# Substitutions in an antibody Fv against a glutathione S-transferase N-terminal domain

The target was a glutathione S-transferase N-terminal domain-containing protein from Xanthomonadales.

Target sequence: MMFTLYFSPGSASWVVHWLLIDLELPHQLRRLDLSAGQQKSTEYLALNPQGVVPTMLVDGQPVWETAGLLLHLADLRPQAGLAPAVGSLQRARYYQWMTQIVSQHVV

Starting heavy (HC) and light (LC) chains, each numbered sequentially: VH: EVQLVESGGGLVQPGGSLRLSCAASGFTFFLQYMTWVRQAPGKGLEWVSVIYSGGGTHYADSVKGRFTISRHNSKNTLFLQMNSLRAEDTAVYYCARLLLPRIMDVWGQGTTVTVSS VL: DIQMTQSPSSLSASVGDRVTITCRASQSIYYFLNWYQQKPGKAPKLLIFAASKLQTGAPSRFSGSGSGTDFTLTISSLQPEDFATYYCQQSLSRRGLTFGQGTKLEIK

Computed backbone of the complex, before any changes:
């Protein structure tokens, strides 16, 4: 499966880039210059109407929300042992923690 | 306050064993990635081992097969079991917390291991 | 394993000097590089993460730059408390969190 990630090194999206590399998931990168306003261009807004990074193409379909992308990617390689088992209390707390760190970094 | 406190260091003969502990407080331990880093006298930092929240582990080649990293999540404790110790394992051993993406943001004060006859 | 090479190994400078320390990775690590400061007898302390982001509580005179294989730590105006050893560390690979050999910064 090939992913395309629209990201910027200076934003929370860098963690999604890191996880793609760490999990050895095939991907292409599209770096946006946020200081130049590329996330607000007509082309990008057609892709992600929120006008923020990250956006990831999954089977060619745009998906965003940093915490959701991290959760999805971690589950593609369960053998890496990054996340607690689905259905456990530890997993519920992992969801809580993941959404909190993204909220703190995005604000 | 986030704290890491190592213990279990000491003097041990070559070929011996030692178990290091790292007591963690002030954060949700079972969610965090944890690591051991060592520093031989007068030398630089050398990464030793990492353990992830889902139980995945990795080791530096210099210790692979001899050292085992583990954790007891309900006791907020990280361990390093060191077997078949050698003189070159003499070092201060630090535990550290790894934030995403693998940033060592909090370190313990270290515990000293001396391997000599 | 990704090898990290720091330059110089040691450096003498005076209070007020601008100081630059470099770190090179054996392969691209993008921007996944951290810098640590260690004073004698103390644990290392995080200064910079993601190549250029200053850790909360670290002095603003510290800055980081670079991407790919070549990275720089800069101290804009050296203070007496900055005499320490500095380490870079790649954070890319889950299979190894390798450090540079260190750069000792001494009083001239």

All structures and effects below are predictions from a structural model, plausible but never measured.

## Round 1

HC Y52R replaced a tyrosine resting on target Leu82, and HC R102Y replaced an arginine that lay against target Trp18 and formed a salt bridge with Asp22. Predicted affinity was lower than for the starting design, which remained the reference.

HC Arg52 gained a salt bridge to target Asp22 and a hydrogen bond to the Ala80 backbone, while HC Tyr102 kept Trp18 and hydrogen-bonded to Asp22. These plausible contacts did not explain the decline.

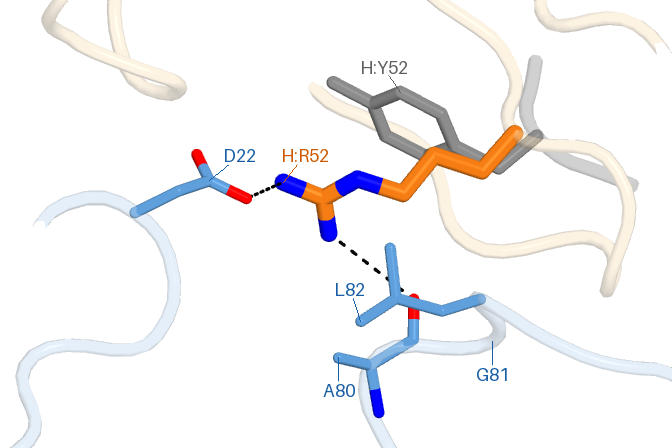
HC Y52R near target Asp22, Ala80 and Leu82, with the old side chain gray, the new one orange and target residues blue. Throughout, dashed lines are the polar contacts of just the one model drawn; the text goes by what most predictions agree on, which may be fewer bonds.

## Round 2

HC R102Q altered the same salt-bridging arginine. LC Y30R and L92D replaced residues covering target Ile21, and LC R94S shortened a side chain hydrogen-bonded to the target Asp22 backbone. The variant scored below the reference.

No reliable binding mode emerged. Removing arginines near target Asp22 while adding an aspartate may have made this acidic region less accommodating.

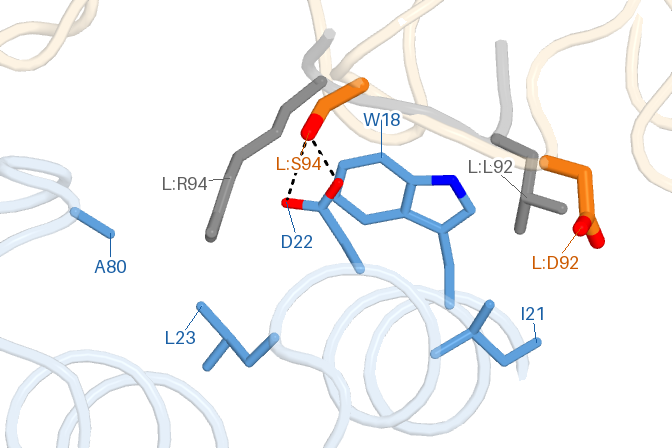
LC R94S and L92D beside target Trp18, Ile21 and Asp22.

## Round 3

HC F30W enlarged a ring touching target Gln90 and Arg93, and LC F32W enlarged one lying against target Trp14, His17 and Trp18. LC S93E and R95K changed residues without stable contacts. Together they were expected to reduce affinity.

HC Trp30 kept its partners, but LC Trp32 and neighboring Tyr31 both lost target His17, including the tyrosine's hydrogen bond. The larger indole may have crowded CDR-L1 away from the histidine.

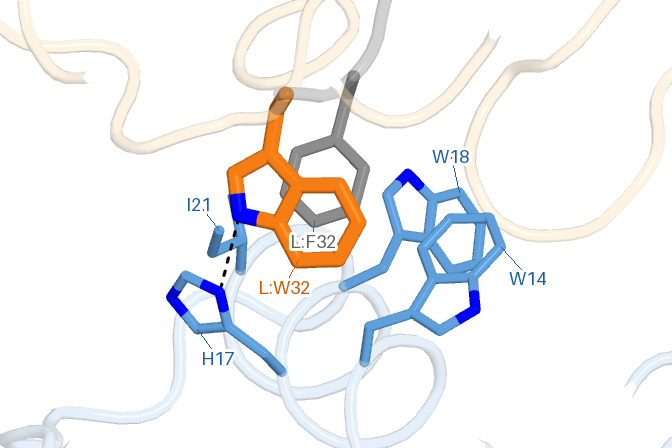
LC F32W among target Trp14, His17, Trp18 and Ile21.

## Round 4

HC P101K replaced a CDR-H3 proline touching target Trp14 and Trp18. In CDR-L3, LC S91D changed a residue whose backbone hydrogen-bonded to target Trp18, R94F removed an Asp22 partner, and R95N altered a position with no steady contact. The set was predicted to destabilize the complex severely.

The model could not place this antibody with confidence. Burying new charges beside the target's tryptophans was one possible cost.

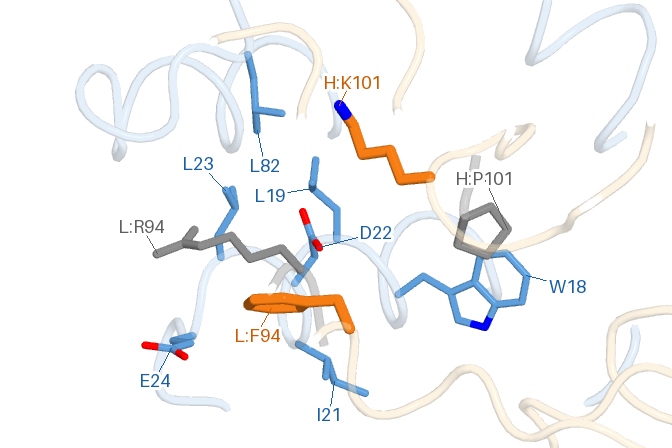
HC P101K and LC R94F near target Trp18, Asp22 and Glu24.

## Round 5

HC L100F replaced a leucine nestled against target Trp18 and Met98. LC Y30F and F32K changed aromatics at target His17, the latter also touching Trp14 and Trp18, and LC R95L completed the set. Predicted affinity was far lower.

The orientation was uncertain. Lysine probably suited the aromatic surface poorly, although any of the substitutions could have contributed.

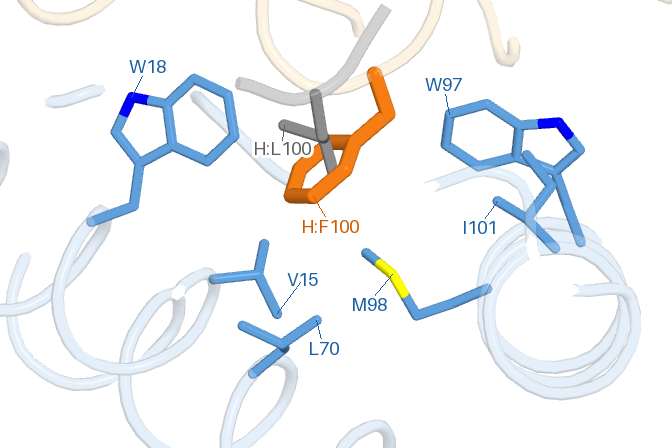
HC L100F near target Trp18, Trp97 and Met98.

## Round 6

HC L100S and P101R changed adjacent residues packed against target Trp18. HC G56V replaced a glycine grazing target Ala80 and Gly81, and LC S93T altered a serine with no lasting contact. This combination scored far below the reference.

No dependable structure resulted. Making the tip of CDR-H3 polar and charged may have deprived target Trp18 of nonpolar cover.

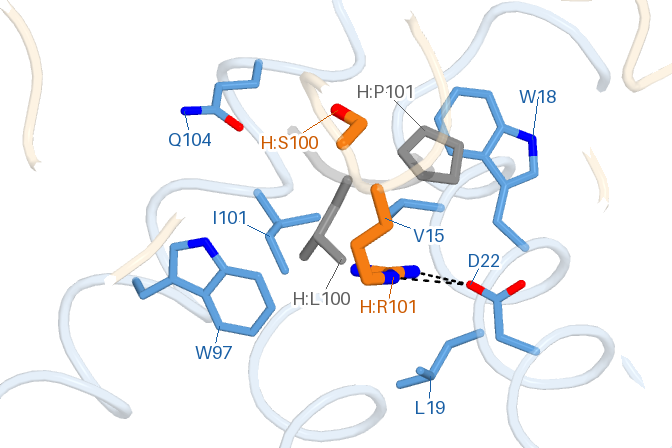
HC P101R and L100S near target Val15, Trp18 and Trp97.

## Round 7

LC K53Q replaced a CDR-L2 lysine that brushed target Pro9, Gly10 and Trp14, while LC R95K conserved the charge at a position without steady contacts. The pair was expected to reduce affinity.

The binding mode became uncertain, which the sparse original contacts did little to explain.

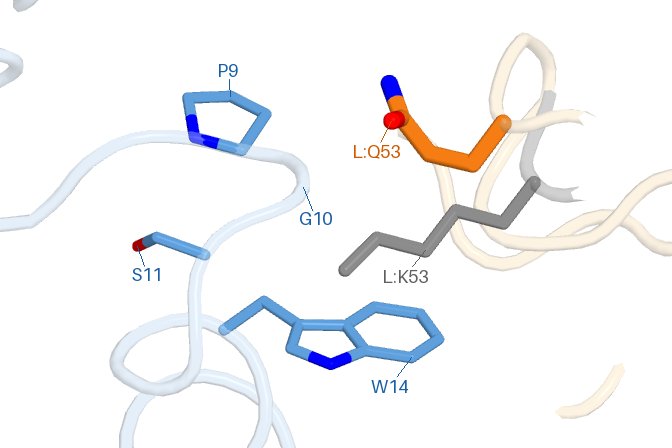
LC K53Q beside target Pro9, Gly10 and Trp14.

## Round 8

HC P101V and LC F32I put branched aliphatic side chains in place of residues that both touched target Trp14 and Trp18. Predicted affinity was much lower.

The model found no convincing arrangement. Hydrophobicity alone was evidently insufficient: the flat ring at LC 32 may have mattered, or valine may have distorted CDR-H3.

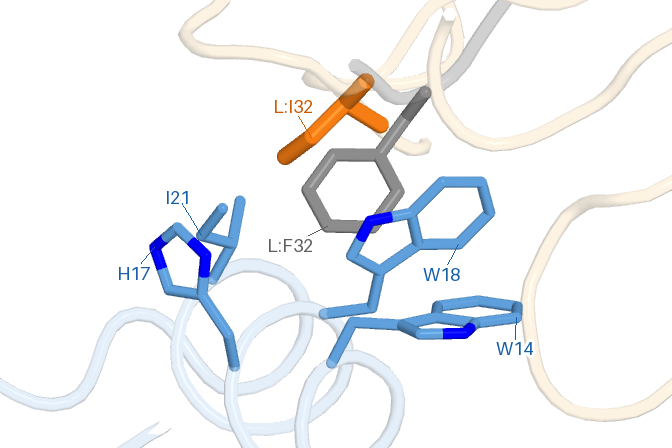
LC F32I among target Trp14, His17, Trp18 and Ile21.

## Round 9

HC Y33F removed the hydroxyl from a tyrosine lying on target Leu82, and HC G56L added bulk where glycine had skimmed target Ala80 and Gly81. The variant scored about level with the reference, still the starting design.

HC Phe33 retained target Leu82, suggesting that the ring sufficed for that contact. HC Leu56 added little, and HC Gly55 lost its backbone hydrogen bond to target Gly81.

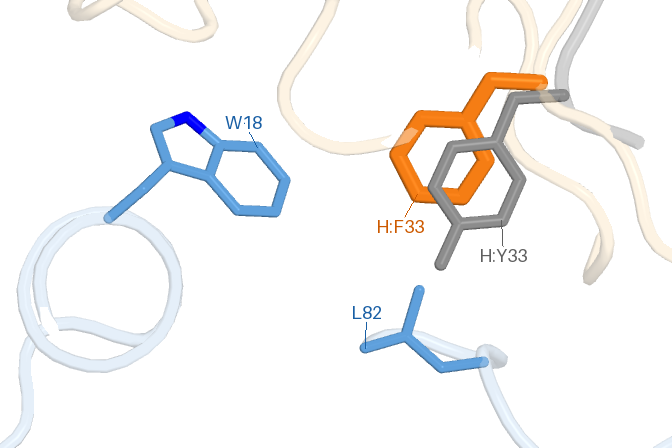
HC Y33F near target Trp18 and Leu82.

## Round 10

LC K53M neutralized the lysine skirting target Pro9, Gly10 and Trp14, and LC R94N replaced the arginine contacting target Asp22. These were predicted to destabilize the complex greatly.

No trustworthy placement emerged. Every variant lacking LC Arg94 had fared poorly, hinting that its reach and charge suited this acidic region, but the same held for LC Lys53, and neither was changed alone.

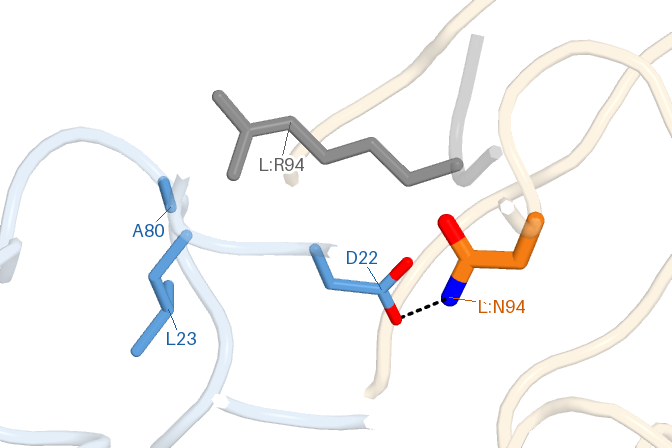
LC R94N near target Asp22, Leu23 and Ala80.

## Round 11

HC Q32Y replaced a glutamine against target Trp97, and HC Y52R again replaced the tyrosine on target Leu82. HC L99F enlarged a leucine without steady contacts, while HC R102L removed the arginine touching target Trp18 and Asp22. Predicted affinity was higher, and all four substitutions entered the new reference.

HC Tyr32 both packed against and hydrogen-bonded to target Trp97, and HC Phe99 reached target Ile101 and His105. HC Arg52 took over the Asp22 salt bridge, with HC Leu102 covering Trp18. The added packing plausibly outweighed lost CDR-H2 hydrogen bonds to the target Gly81 and Leu82 backbone. Y52R had also appeared in the lower-scoring round 1, so the accompanying substitutions evidently mattered.

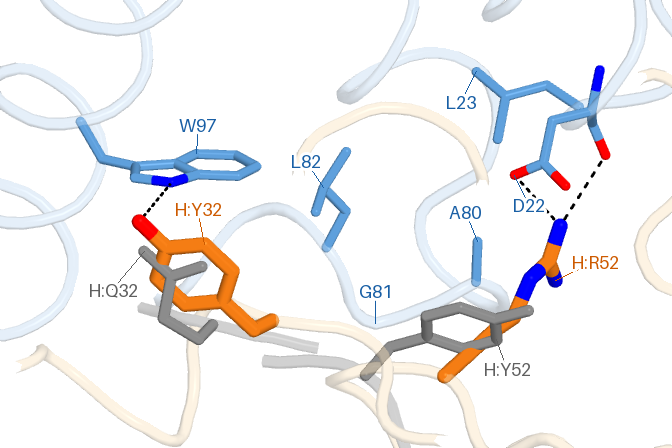
HC Y52R and Q32Y with target Asp22, Ala80, Leu82 and Trp97.

## Round 12

HC S53P replaced a serine that now only grazed target Gly81 and Leu82, and LC L92Y replaced the leucine on target Ile21. The pair was expected to enhance affinity and was carried forward.

HC Pro53 settled against target Leu82, while LC Tyr92 kept Ile21. With serine's hydrogen bond already gone, proline may have added nonpolar contact and stiffened CDR-H2 at little cost, though its share of the gain was unknown.

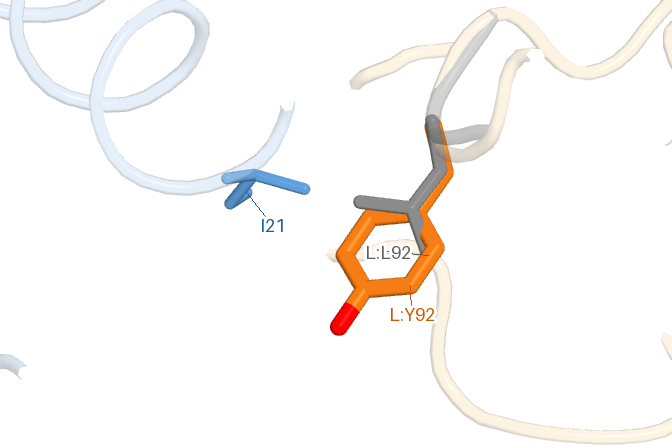
LC L92Y beside target Ile21.

## Round 13

HC P101G removed the proline ring from target Trp18, and HC I103L reshaped a side chain on target Trp14. This variant scored above the reference and replaced it.

HC Gly101 scarcely met target Trp18 and HC Leu103 kept Trp14, but the intervening Leu102 gained Trp14 and Val15. Glycine's flexibility may have let CDR-H3 fit more closely, whereas lysine, arginine and valine there had all accompanied large declines. Salt bridges from LC Arg94 to target Asp22 and LC Arg95 to target Glu24 were lost, although Arg94 now lay against Glu24.

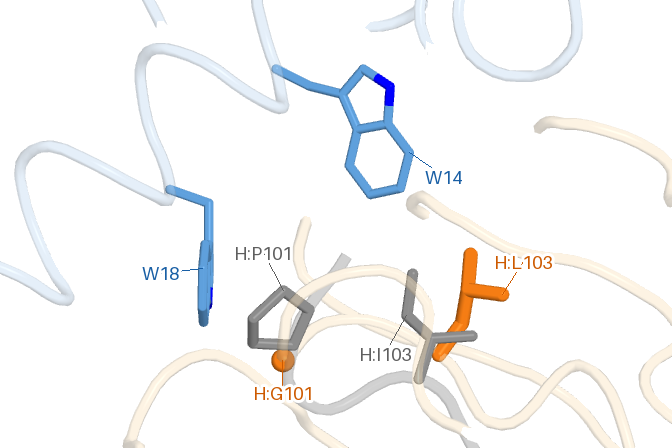
HC I103L and P101G near target Trp14 and Trp18.

## Round 14

HC Y32S removed the ring engaging target Trp97, and HC F99P removed the one touching target Val15, Ile101, His105 and Val106. Predicted affinity was far lower than for the reference.

Neither new residue held a steady contact. Uncovering both surfaces probably caused the drop, and proline may also have strained the CDR-H3 backbone.

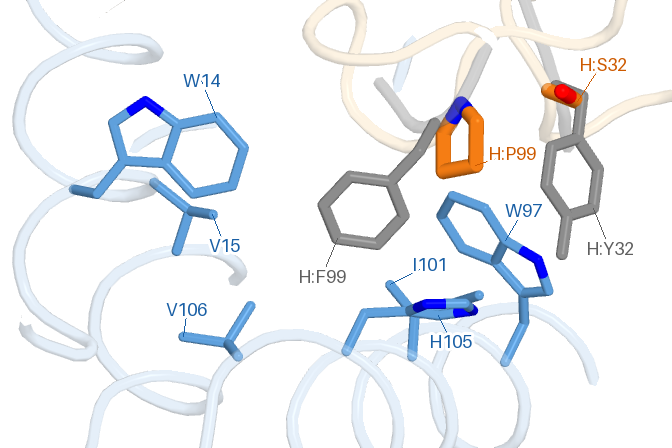
HC F99P and Y32S near target Val15, Trp97, Ile101 and His105.

## Round 15

HC F99V shrank that same phenylalanine, and LC Y92V shrank the tyrosine on target Ile21. Predicted affinity was essentially unchanged, and the reference was retained.

HC Val99 kept target Ile101 and His105, while LC Val92 left Ile21 and HC Arg52 lost its hydrogen bond to the Asp22 backbone. New contacts may have compensated: HC Leu100 reached target Trp97, and LC Ser93 met Trp18 and hydrogen-bonded to Asp22.

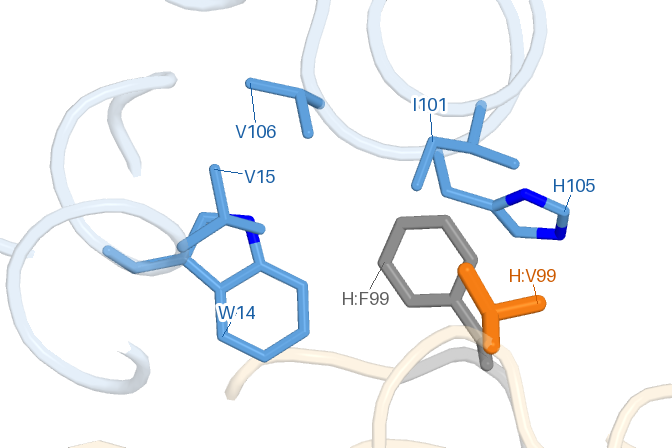
HC F99V near target Val15, Ile101, His105 and Val106.

## The final design

The best design came from round 13 and scored far above the start, with a confidently modelled interface. It carried HC Q32Y, Y52R, S53P, L99F, P101G, R102L and I103L, plus LC L92Y.

Final sequences: VH: EVQLVESGGGLVQPGGSLRLSCAASGFTFFLYYMTWVRQAPGKGLEWVSVIRPGGGTHYADSVKGRFTISRHNSKNTLFLQMNSLRAEDTAVYYCARLFLGLLMDVWGQGTTVTVSS VL: DIQMTQSPSSLSASVGDRVTITCRASQSIYYFLNWYQQKPGKAPKLLIFAASKLQTGAPSRFSGSGSGTDFTLTISSLQPEDFATYYCQQSYSRRGLTFGQGTKLEIK

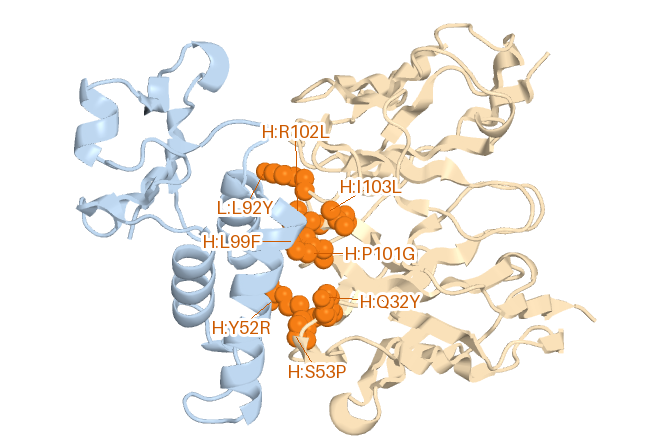
The final complex, with the target pale blue, the antibody pale orange and side chains differing from the start as orange spheres.

## What the predictions favor

The predictions favored nonpolar cover for target Trp14, Val15 and Trp18, supplied by leucines at HC 100, 102 and 103 around a flexible Gly101. LC Tyr31 and Phe32 provided aromatic partners for target Trp14 and His17. Nearby, target Trp97 suited a hydrogen-bonding ring at HC 32, Ile101 and His105 accepted phenylalanine or valine at HC 99, and Leu82 suited HC Tyr33 and Pro53. At the acidic edge, arginines at HC 52 and LC 94 paired with target Asp22 and Glu24, respectively.

Because substitutions always came in groups, individual preferences remained inferences. The predictions argued against new charges beside the target's tryptophans, replacing LC Phe32, Lys53 or Arg94, and stripping the contacts at HC 32 and 99 together.